Nanobody substitutions against an NADPH-dependent F420 reductase

The target, NADPH-dependent F420 reductase from Streptomyces niveus (possibly one domain of it): MARKLSAAGHEVQVADARGPEAVPAVGGQRFDHPVHPFERVPELAELFASVPDETVVIDTTNYYPHLSGLIEAVENGQVESVRNAELLGRPVVKAWNAALAETQRTKGVPAGTPGRISIPVAANSQEARRVAMQLVDDTGFDPFDAGVLADSWRQQPMGPAYCTELPRDEMGPALAAADRAKDVRVRDSMMERFAALGDAPTLKDVVEMNRAAHC

The starting nanobody: QVQLVESGGGSVQAGGSLRLSCAASGNTSSIYTVGWFRQAPGKEREGVAALELVFFLKYYADSVKGRFTVSLDNAKNTVYLQMNSLKPEDTALYYCAAMGESAESLEDAEAGMEYWGQGTQVTVSA

Co-folded model of the target and the binder:
């Protein structure tokens, strides 16, 4: 994953809560650093204050209230990446939050391959969105232009696009089918839903469960 | 800052059962995976089981599959390792560990643990 993020020649930093390190280099700078979850993004504001304005910052985080507890603003409808941009004091691109880490590491394929998995990319800056979309393609996935950051709620847990490994021609309909109230209900039932899978669920079972929740 | 405290170790005859507990305190919202590890005398520490908390996926070492079960009690912020059909080769110091990333395998958990407990001894007599 980190190796693929540097292929475009742009300096890109991934806001997966590990800080403002650049991700242009092959060699996995992210492998040895602690991960900061969504609820700890406010702790990164000082670190990101020193990141150059031209650096594209990618927000890969997700809000899981069963881990973080309830965050009132998000429960009242604040979009996760809109909140993160405000907390960091700078623009972000929402991308890769809706693909399992195993998917990202193991299932990239060359452009033009049938069934290539699509990754939605949302940002307010068209140039930042284009840069992130190029990185998605370079890492083996079909970028999908998901519009502005305010619309990125459509790729949050547990909407139809979230960890469902959809190809490009299915991503648009999935994002369009997102429903705030339903997706929040599915998200809030994650513990019950995954407990029903038995003693040894797999990552494939996660993808299948997420797809089934919206059939 | 996360603190992990193991309990439930002890001595048991082969074929018996024990339940280990790992109680977490501090900033537990930074924990996405909890794992159990063990170290027998003269051997390297090895992963036994892990529970990742986003999707509640469970991973086990081949040597313990079917005999050991990892589980969570949310109300108590406690992860358990139920150990059944214990064998003398299960004798080891057992550690609880945690990390802020969702593990994809027991190998990933072995590589990524950030916080460690002090350990609890399990001794299985023939």
């Amino acid at each position: 994953m980190a190796r693929k993020l540097s292929a475009a020649g742009h300096e890109v930093q991934v806001a997966d809560a590990r800080g403002p390190e650049a991700v242009p280099a092959v060699g996995g700078q992210r492998f040895d650093h602690p991960v900061h979850p969504f609820e700890r993004v406010p702790e990164l504001a000082e670190l990101f204050a020193s990141v150059p304005d031209e650096t594209v910052v990618i927000d890969t985080t997700n809000y899981y209230p069963h881990l973080s507890g309830l965050i009132e603003a998000v429960e009242n409808g604040q979009v996760e990446s809109v909140r993160n941009a405000e907390l960091l004091g700078r623009p972000v691109v929402k991308a890769w939050n809706a693909a399992l880490a195993e998917t990202q590491r193991t299932k990239g394929v060359p452009a033009g391959t049938p069934g290539r998995i699509s990754i939605p990319v949302a940002a307010n800056s068209q140039e930042a969105r284009r840069v992130a979309m190029q990185l998605v393609d370079d890492t083996g996935f079909d970028p999908f232009d998901a519009g502005v950051l305010a619309d990125s709620w459509r790729q949050q847990p547990m909407g139809p696009a979230y960890c469902t490994e959809l190809p490009r021609d299915e991503m648009g309909p999935a994002l369009a089918a997102a429903d705030r109230a339903k997706d929040v209900r599915v998200r809030d039932s994650m513990m019950e839903r995954f407990a029903a899978l038995g003693d040894a669920p797999t990552l494939k079972d996660v993808v299948e469960m997420n797809r089934a929740a919206h059939c | 800052q996360v603190q992990l405290v193991e309990s439930g170790g002890g001595s048991v005859q082969a074929g018996g059962s024990l339940r280990l507990s790992c109680a977490a305190s501090g900033n537990t919202s930074s924990i996405y995976t909890v794992g159990w590890f063990r170290q027998a005398p003269g051997k390297e520490r090895e992963g036994v089981a892990a529970l990742e908390l986003v999707f509640f996926l469970k991973y086990y070492a081949d040597s313990v599959k079917g005999r050991f079960t990892v589980s969570l009690d949310n109300a108590k912020n406690t992860v358990y390792l139920q150990m059944n059909s214990l064998k003398p080769e299960d004798t080891a110091l057992y550690y609880c560990a945690a990390m802020g990333e969702s593990a994809e395998s027991l190998e990933d958990a072995e590589a990524g643990m950030e916080y460690w407990g002090q350990g609890t001894q399990v001794t299985v007599s023939a």

The site combines a largely hydrophobic, mostly helical patch (Leu100, Tyr162, Met190, Phe194, Leu203, Val206) with loops carrying Pro37 to Arg40 and Tyr64 to Ser68. The nanobody's CDR2 spans patch and loops, CDR1 lies against the loops, and CDR3 reaches the target's Arg105. Numbering is sequential along each chain, not by an antibody scheme. All structures and binding effects here are computed, and none is measured.

Trial 1. Threonine in place of Ser30, with phenylalanine in place of Leu53, is predicted to weaken binding. Position 30 still only grazes the target, and Phe53 repeats leucine's packing on target Leu67 and backbone hydrogen bond to His66. The added bulk gains little, while binder Leu57 loses contact with target Thr202.

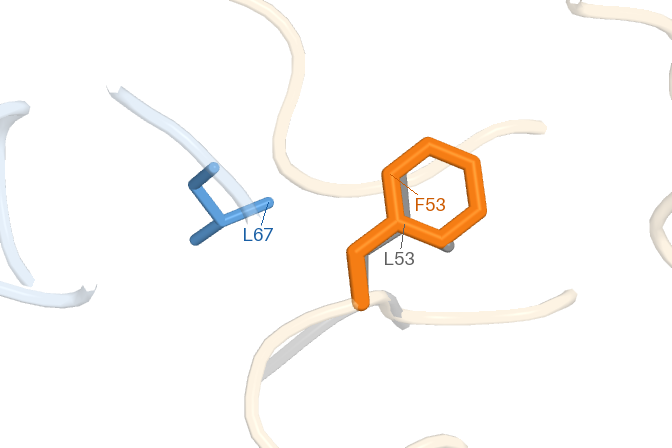
Phenylalanine in place of Leu53 beside target Leu67, with the old side chain gray, the new one orange and target residues blue. Throughout, dashed lines are the polar contacts of just the one model drawn; the description keeps to bonds found in a majority of the models.

Trial 2. Serine in place of Phe55 and isoleucine in place of Gly100 are computed to be strongly unfavorable, leaving no reliable pose. Phe55 sits against the target's Leu100, Tyr162, Met190, Phe194 and Val206, a pocket that serine probably cannot fill. Isoleucine may contribute too, since the glycine lies close to target Val35.

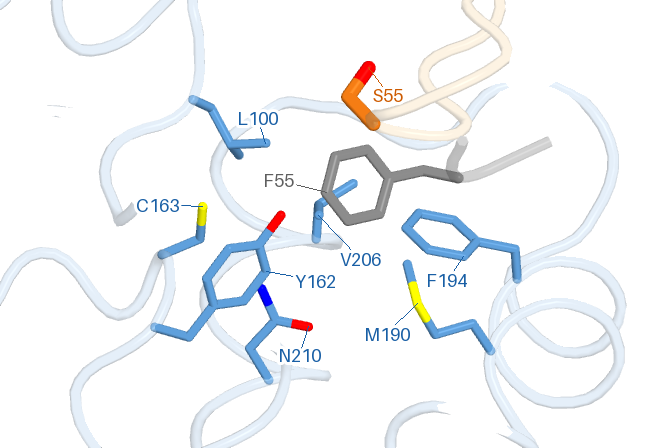
Serine in place of Phe55, with target Leu100, Tyr162, Phe194 and Val206.

Trial 3. With methionine in place of Phe56 and isoleucine in place of Glu101, the design is more likely to bind, by the model. Flexible Met56 keeps target Phe194 and trades His66 and Met191 for Ala195. Ile101 packs against target Arg18 and Pro34, where glutamate merely brushed Val35. Target Leu67 also gains a backbone hydrogen bond with binder Ser30 and packing from Val54. Either substitution could be responsible, and both enter the baseline.

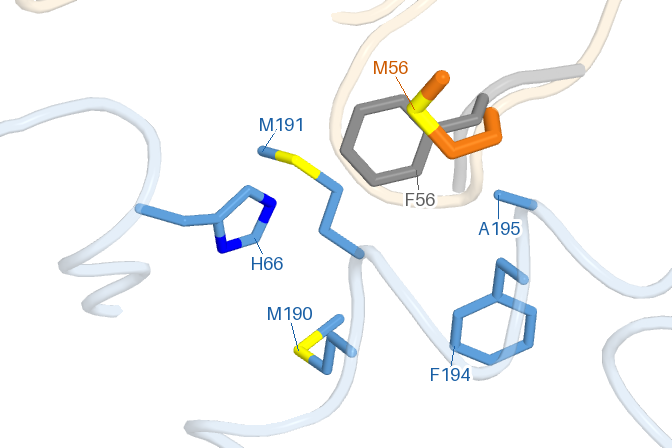
Methionine in place of Phe56, with target His66, Met191, Phe194 and Ala195.

Trial 4. Leucine in place of Phe55, with phenylalanine back in place of Met56, is predicted to weaken binding greatly. The model cannot settle on a complex. Phe56 was compatible with the starting pose, so suspicion falls on leucine, which is hydrophobic but lacks a flat face for the target's Tyr162 and Phe194.

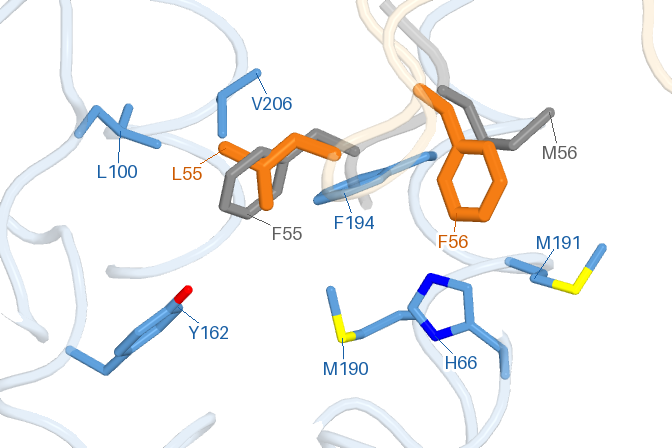
Leucine in place of Phe55 and phenylalanine in place of Met56, with target Tyr162, Met191 and Phe194.

Trial 5. Proline in place of Phe55 and arginine in place of Glu104 make binding far less likely, by the model. No dependable pose remains. Proline removes the aromatic ring and constrains the CDR2 backbone, while arginine replaces a residue resting on target Ala101 and may be repelled by nearby Arg105.

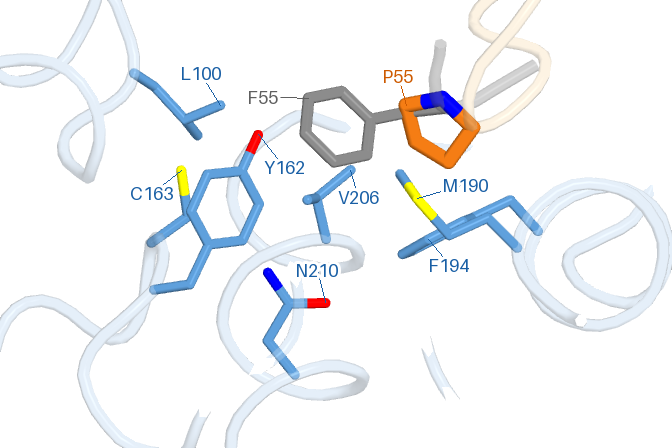
Proline in place of Phe55, laid onto the earlier pose, with target Leu100, Tyr162 and Phe194.

Trial 6. Arginine in place of Lys58 together with glutamine in place of Ile101 is computed to be unfavorable. Arg58 exchanges lysine's salt bridge to target Asp199 for a hydrogen bond to that residue's backbone. Gln101 hydrogen-bonds to target Arg18 and shifts from Pro34 to Pro37, while binder Ser30 loses its bonds to target Glu39 and Leu67. The new polar contacts apparently do not repay these losses.

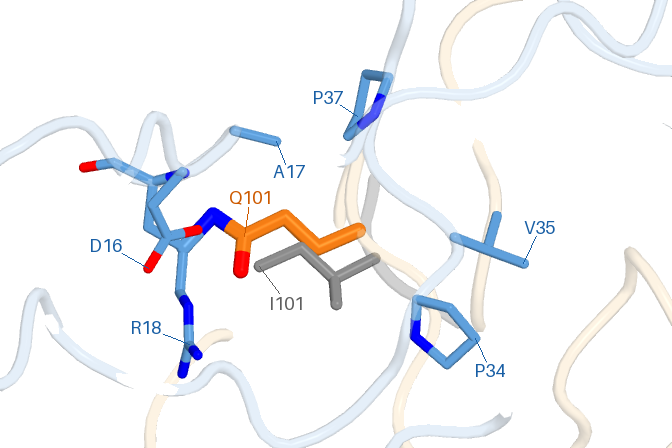
Glutamine in place of Ile101, with target Arg18, Pro34 and Pro37.

Trial 7. Aspartate in place of Leu53 and leucine in place of Phe55 are predicted to weaken binding severely. The pose becomes uncertain. Besides the missing ring at 55, a charge now replaces the side chain that covered target Leu67, which is probably costly against a nonpolar partner.

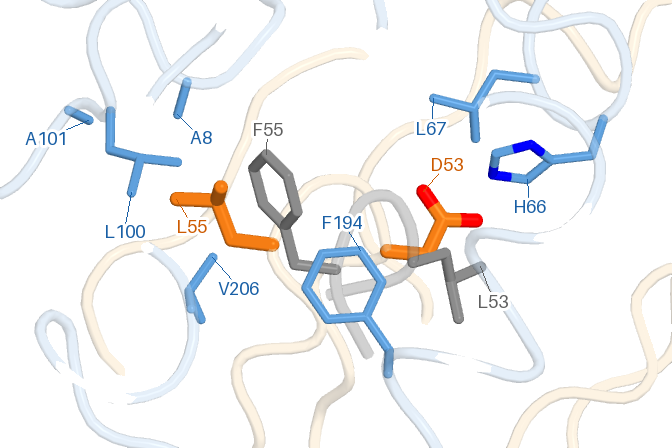
Aspartate in place of Leu53 and leucine in place of Phe55, with target His66, Leu67, Leu100 and Phe194.

Trial 8. Aspartate in place of Tyr32, again with leucine in place of Phe55, is computed to be highly unfavorable and yields no credible complex. Tyr32 packs against target Pro37, Glu39 and Leu67 and hydrogen-bonds to Glu39. Aspartate is shorter and could repel that glutamate, though Leu55 may be enough to explain the result.

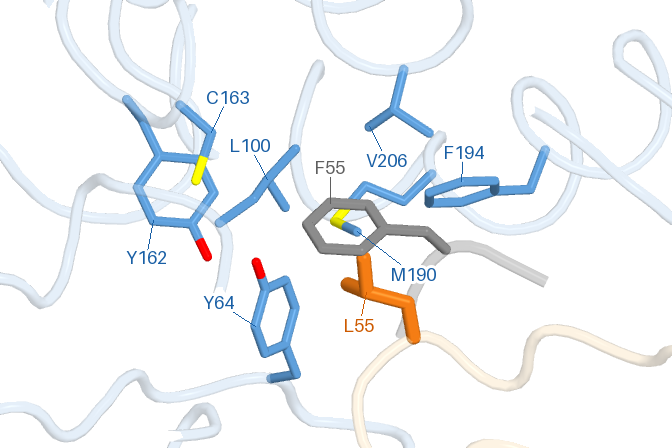
Leucine in place of Phe55, with target Tyr64, Leu100, Tyr162 and Phe194.

Trial 9. With tryptophan in place of Leu57 and valine in place of Tyr115, the design is much less likely to bind, by the model. It has no well-defined pose. Tryptophan may be too large where leucine meets target Pro201. Tyr115 makes no consistent target contact, but could support CDR3's shape.

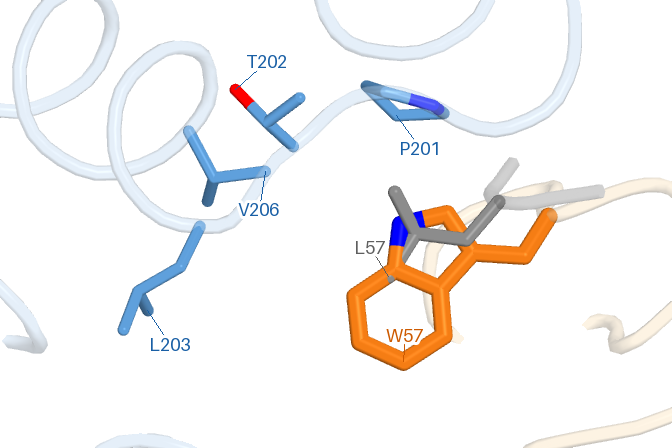
Tryptophan in place of Leu57, with target Pro201, Thr202, Leu203 and Val206.

Trial 10. Phenylalanine in place of Leu57 and aspartate in place of Gly100 are predicted to strengthen binding. Phe57 extends from target Pro201 across Thr202, Leu203 and Val206, and Asp100 forms a salt bridge with target Arg40, which glycine only skimmed. Together these seem to outweigh the lost contacts of binder Leu53, Val54 and Phe55 with target His66, Leu67 and Met190, respectively. Both substitutions join the baseline.

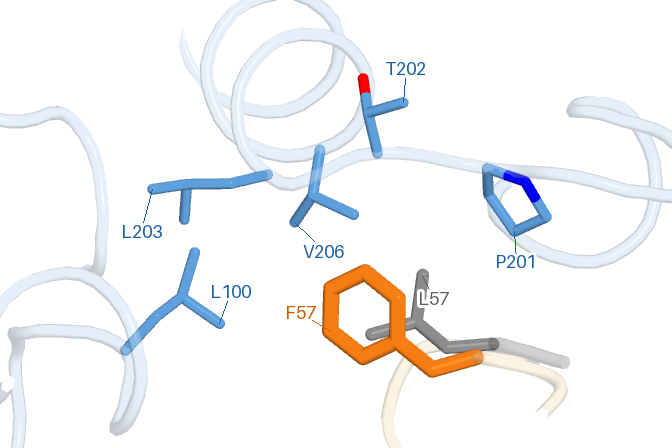
Phenylalanine in place of Leu57, with target Pro201, Thr202, Leu203 and Val206.

Trial 11. Histidine in place of Phe55 leaves predicted binding about the same. Its ring keeps the packing on target Leu100, Phe194 and Val206 and hydrogen-bonds to Tyr162, suggesting that a flat ring matters more here than hydrophobicity alone. Neighboring contacts rearrange, with binder Lys58 losing its salt bridge to target Asp199. The baseline keeps phenylalanine.

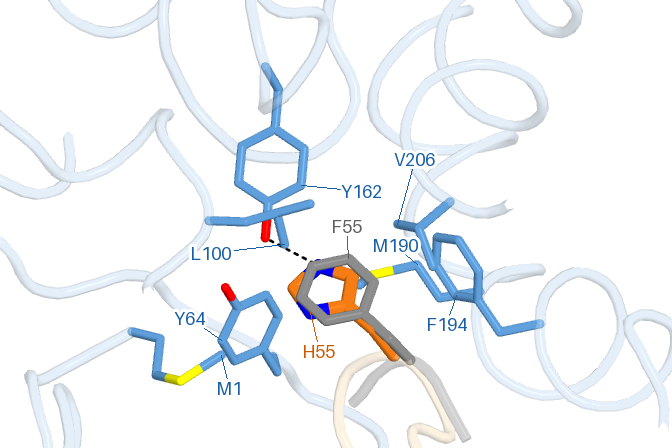
Histidine in place of Phe55, with target Leu100, Tyr162, Phe194 and Val206.

Trial 12. Methionine in place of Tyr32 with leucine in place of Phe55 is computed to be very unfavorable. No convincing pose emerges. Methionine cannot reproduce tyrosine's hydrogen bond to target Glu39, but its effect is inseparable from that of losing the ring at 55.

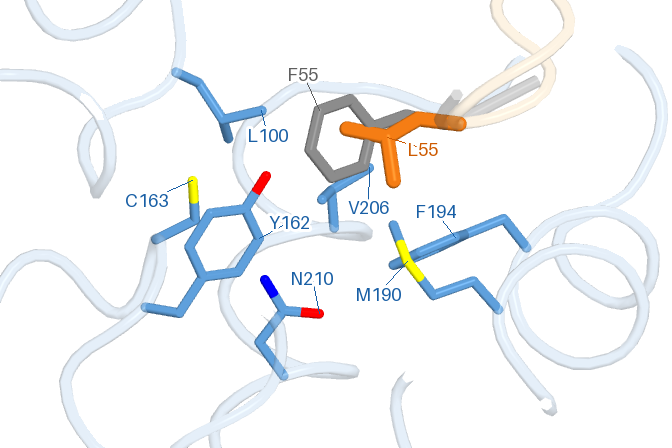
Leucine in place of Phe55, laid onto the earlier pose, with target Leu100, Tyr162 and Phe194.

Trial 13. Phenylalanine in place of Tyr32 and aspartate in place of Glu104 are predicted to weaken binding sharply. Both are conservative, yet the model loses confidence in the complex. Phenylalanine lacks the hydroxyl to bond with target Glu39, and aspartate may be too short to keep the salt bridge to target Arg105.

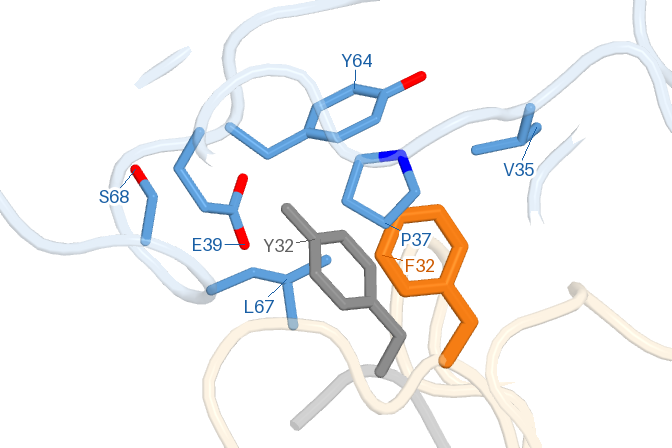
Phenylalanine in place of Tyr32, with target Pro37, Glu39, Leu67 and Ser68.

Trial 14. Methionine in place of Val54 and tyrosine in place of Glu104 leave the design far less likely to bind, by the model. Its placement is unresolved. Tyrosine removes the charge paired with target Arg105, and methionine may crowd the spot where compact valine meets target Tyr64.

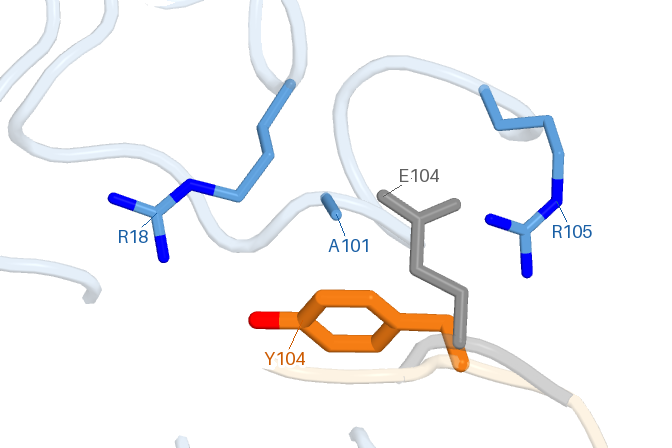
Tyrosine in place of Glu104, laid onto the earlier pose, with target Arg18, Ala101 and Arg105.

Trial 15. Valine in place of Phe55 plus tryptophan in place of Asp100 is computed to be strongly unfavorable, with no trustworthy pose. Valine probably underfills the aromatic pocket, and tryptophan gives up the salt bridge to target Arg40.

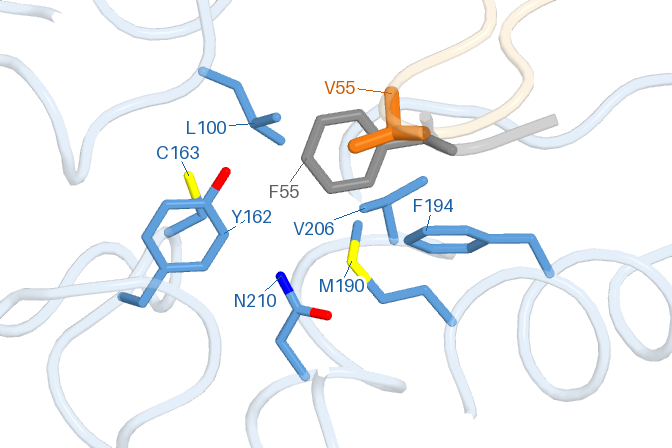
Valine in place of Phe55, with target Leu100, Tyr162, Phe194 and Val206.

Trial 16. Threonine in place of Ser29 is predicted to strengthen binding. Both side chains lie against target Ser68, so the local contact does not explain the gain. Elsewhere, binder Leu53 recovers its backbone hydrogen bond to target His66, Val54 returns to Leu67, and Phe57 reaches Leu100. The branched side chain may steady the loops, and it is kept.

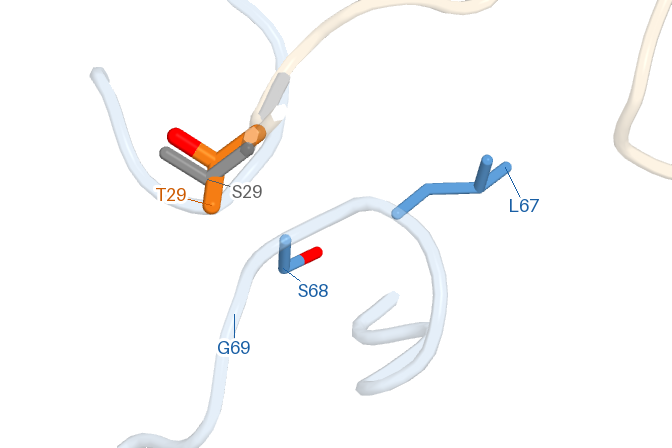
Threonine in place of Ser29, with target Leu67, Ser68 and Gly69.

The best design carries Thr29, Met56, Phe57, Asp100 and Ile101. By the model, it is far more likely to bind than the starting nanobody, and its interface is confidently placed.

Its sequence: QVQLVESGGGSVQAGGSLRLSCAASGNTTSIYTVGWFRQAPGKEREGVAALELVFMFKYYADSVKGRFTVSLDNAKNTVYLQMNSLKPEDTALYYCAAMDISAESLEDAEAGMEYWGQGTQVTVSA

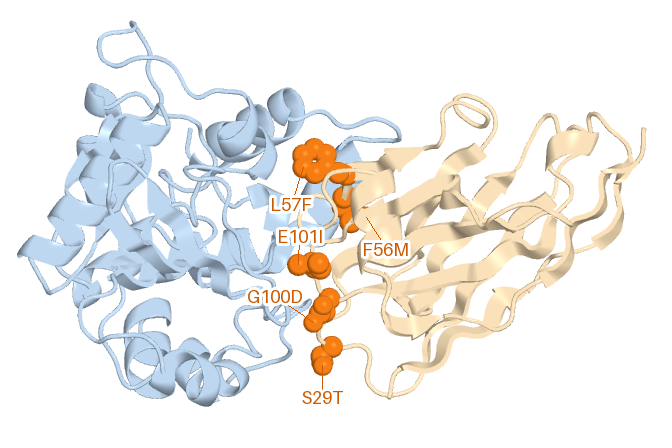
The whole final complex, target pale blue and nanobody pale orange, with side chains that differ from the start as orange spheres.

The predictions favor a hydrophobic CDR2 built around a flat ring at 55, phenylalanine or histidine, in the pocket of target Leu100, Tyr162, Phe194 and Val206. Beside it, the preferred design has Met56 on target Phe194 and Ala195, Phe57 along Pro201 to Val206, and aliphatic Leu53 and Val54 on the Tyr64 to Leu67 loop. In CDR1, it has Thr29 on target Ser68, with Ser30 and Tyr32 hydrogen-bonding to Glu39. Around the rim, binder Ile101 rests on target Val35, and charges are matched: binder Lys58, Asp100 and Glu104 pair with target Asp199, Arg40 and Arg105, respectively.

The predictions argue most consistently against a nonaromatic residue at 55, and also against replacing Tyr32 or Glu104, disturbing the salt bridges, or putting tryptophan at 57. All those changes came paired with another, so their individual costs remain inferences.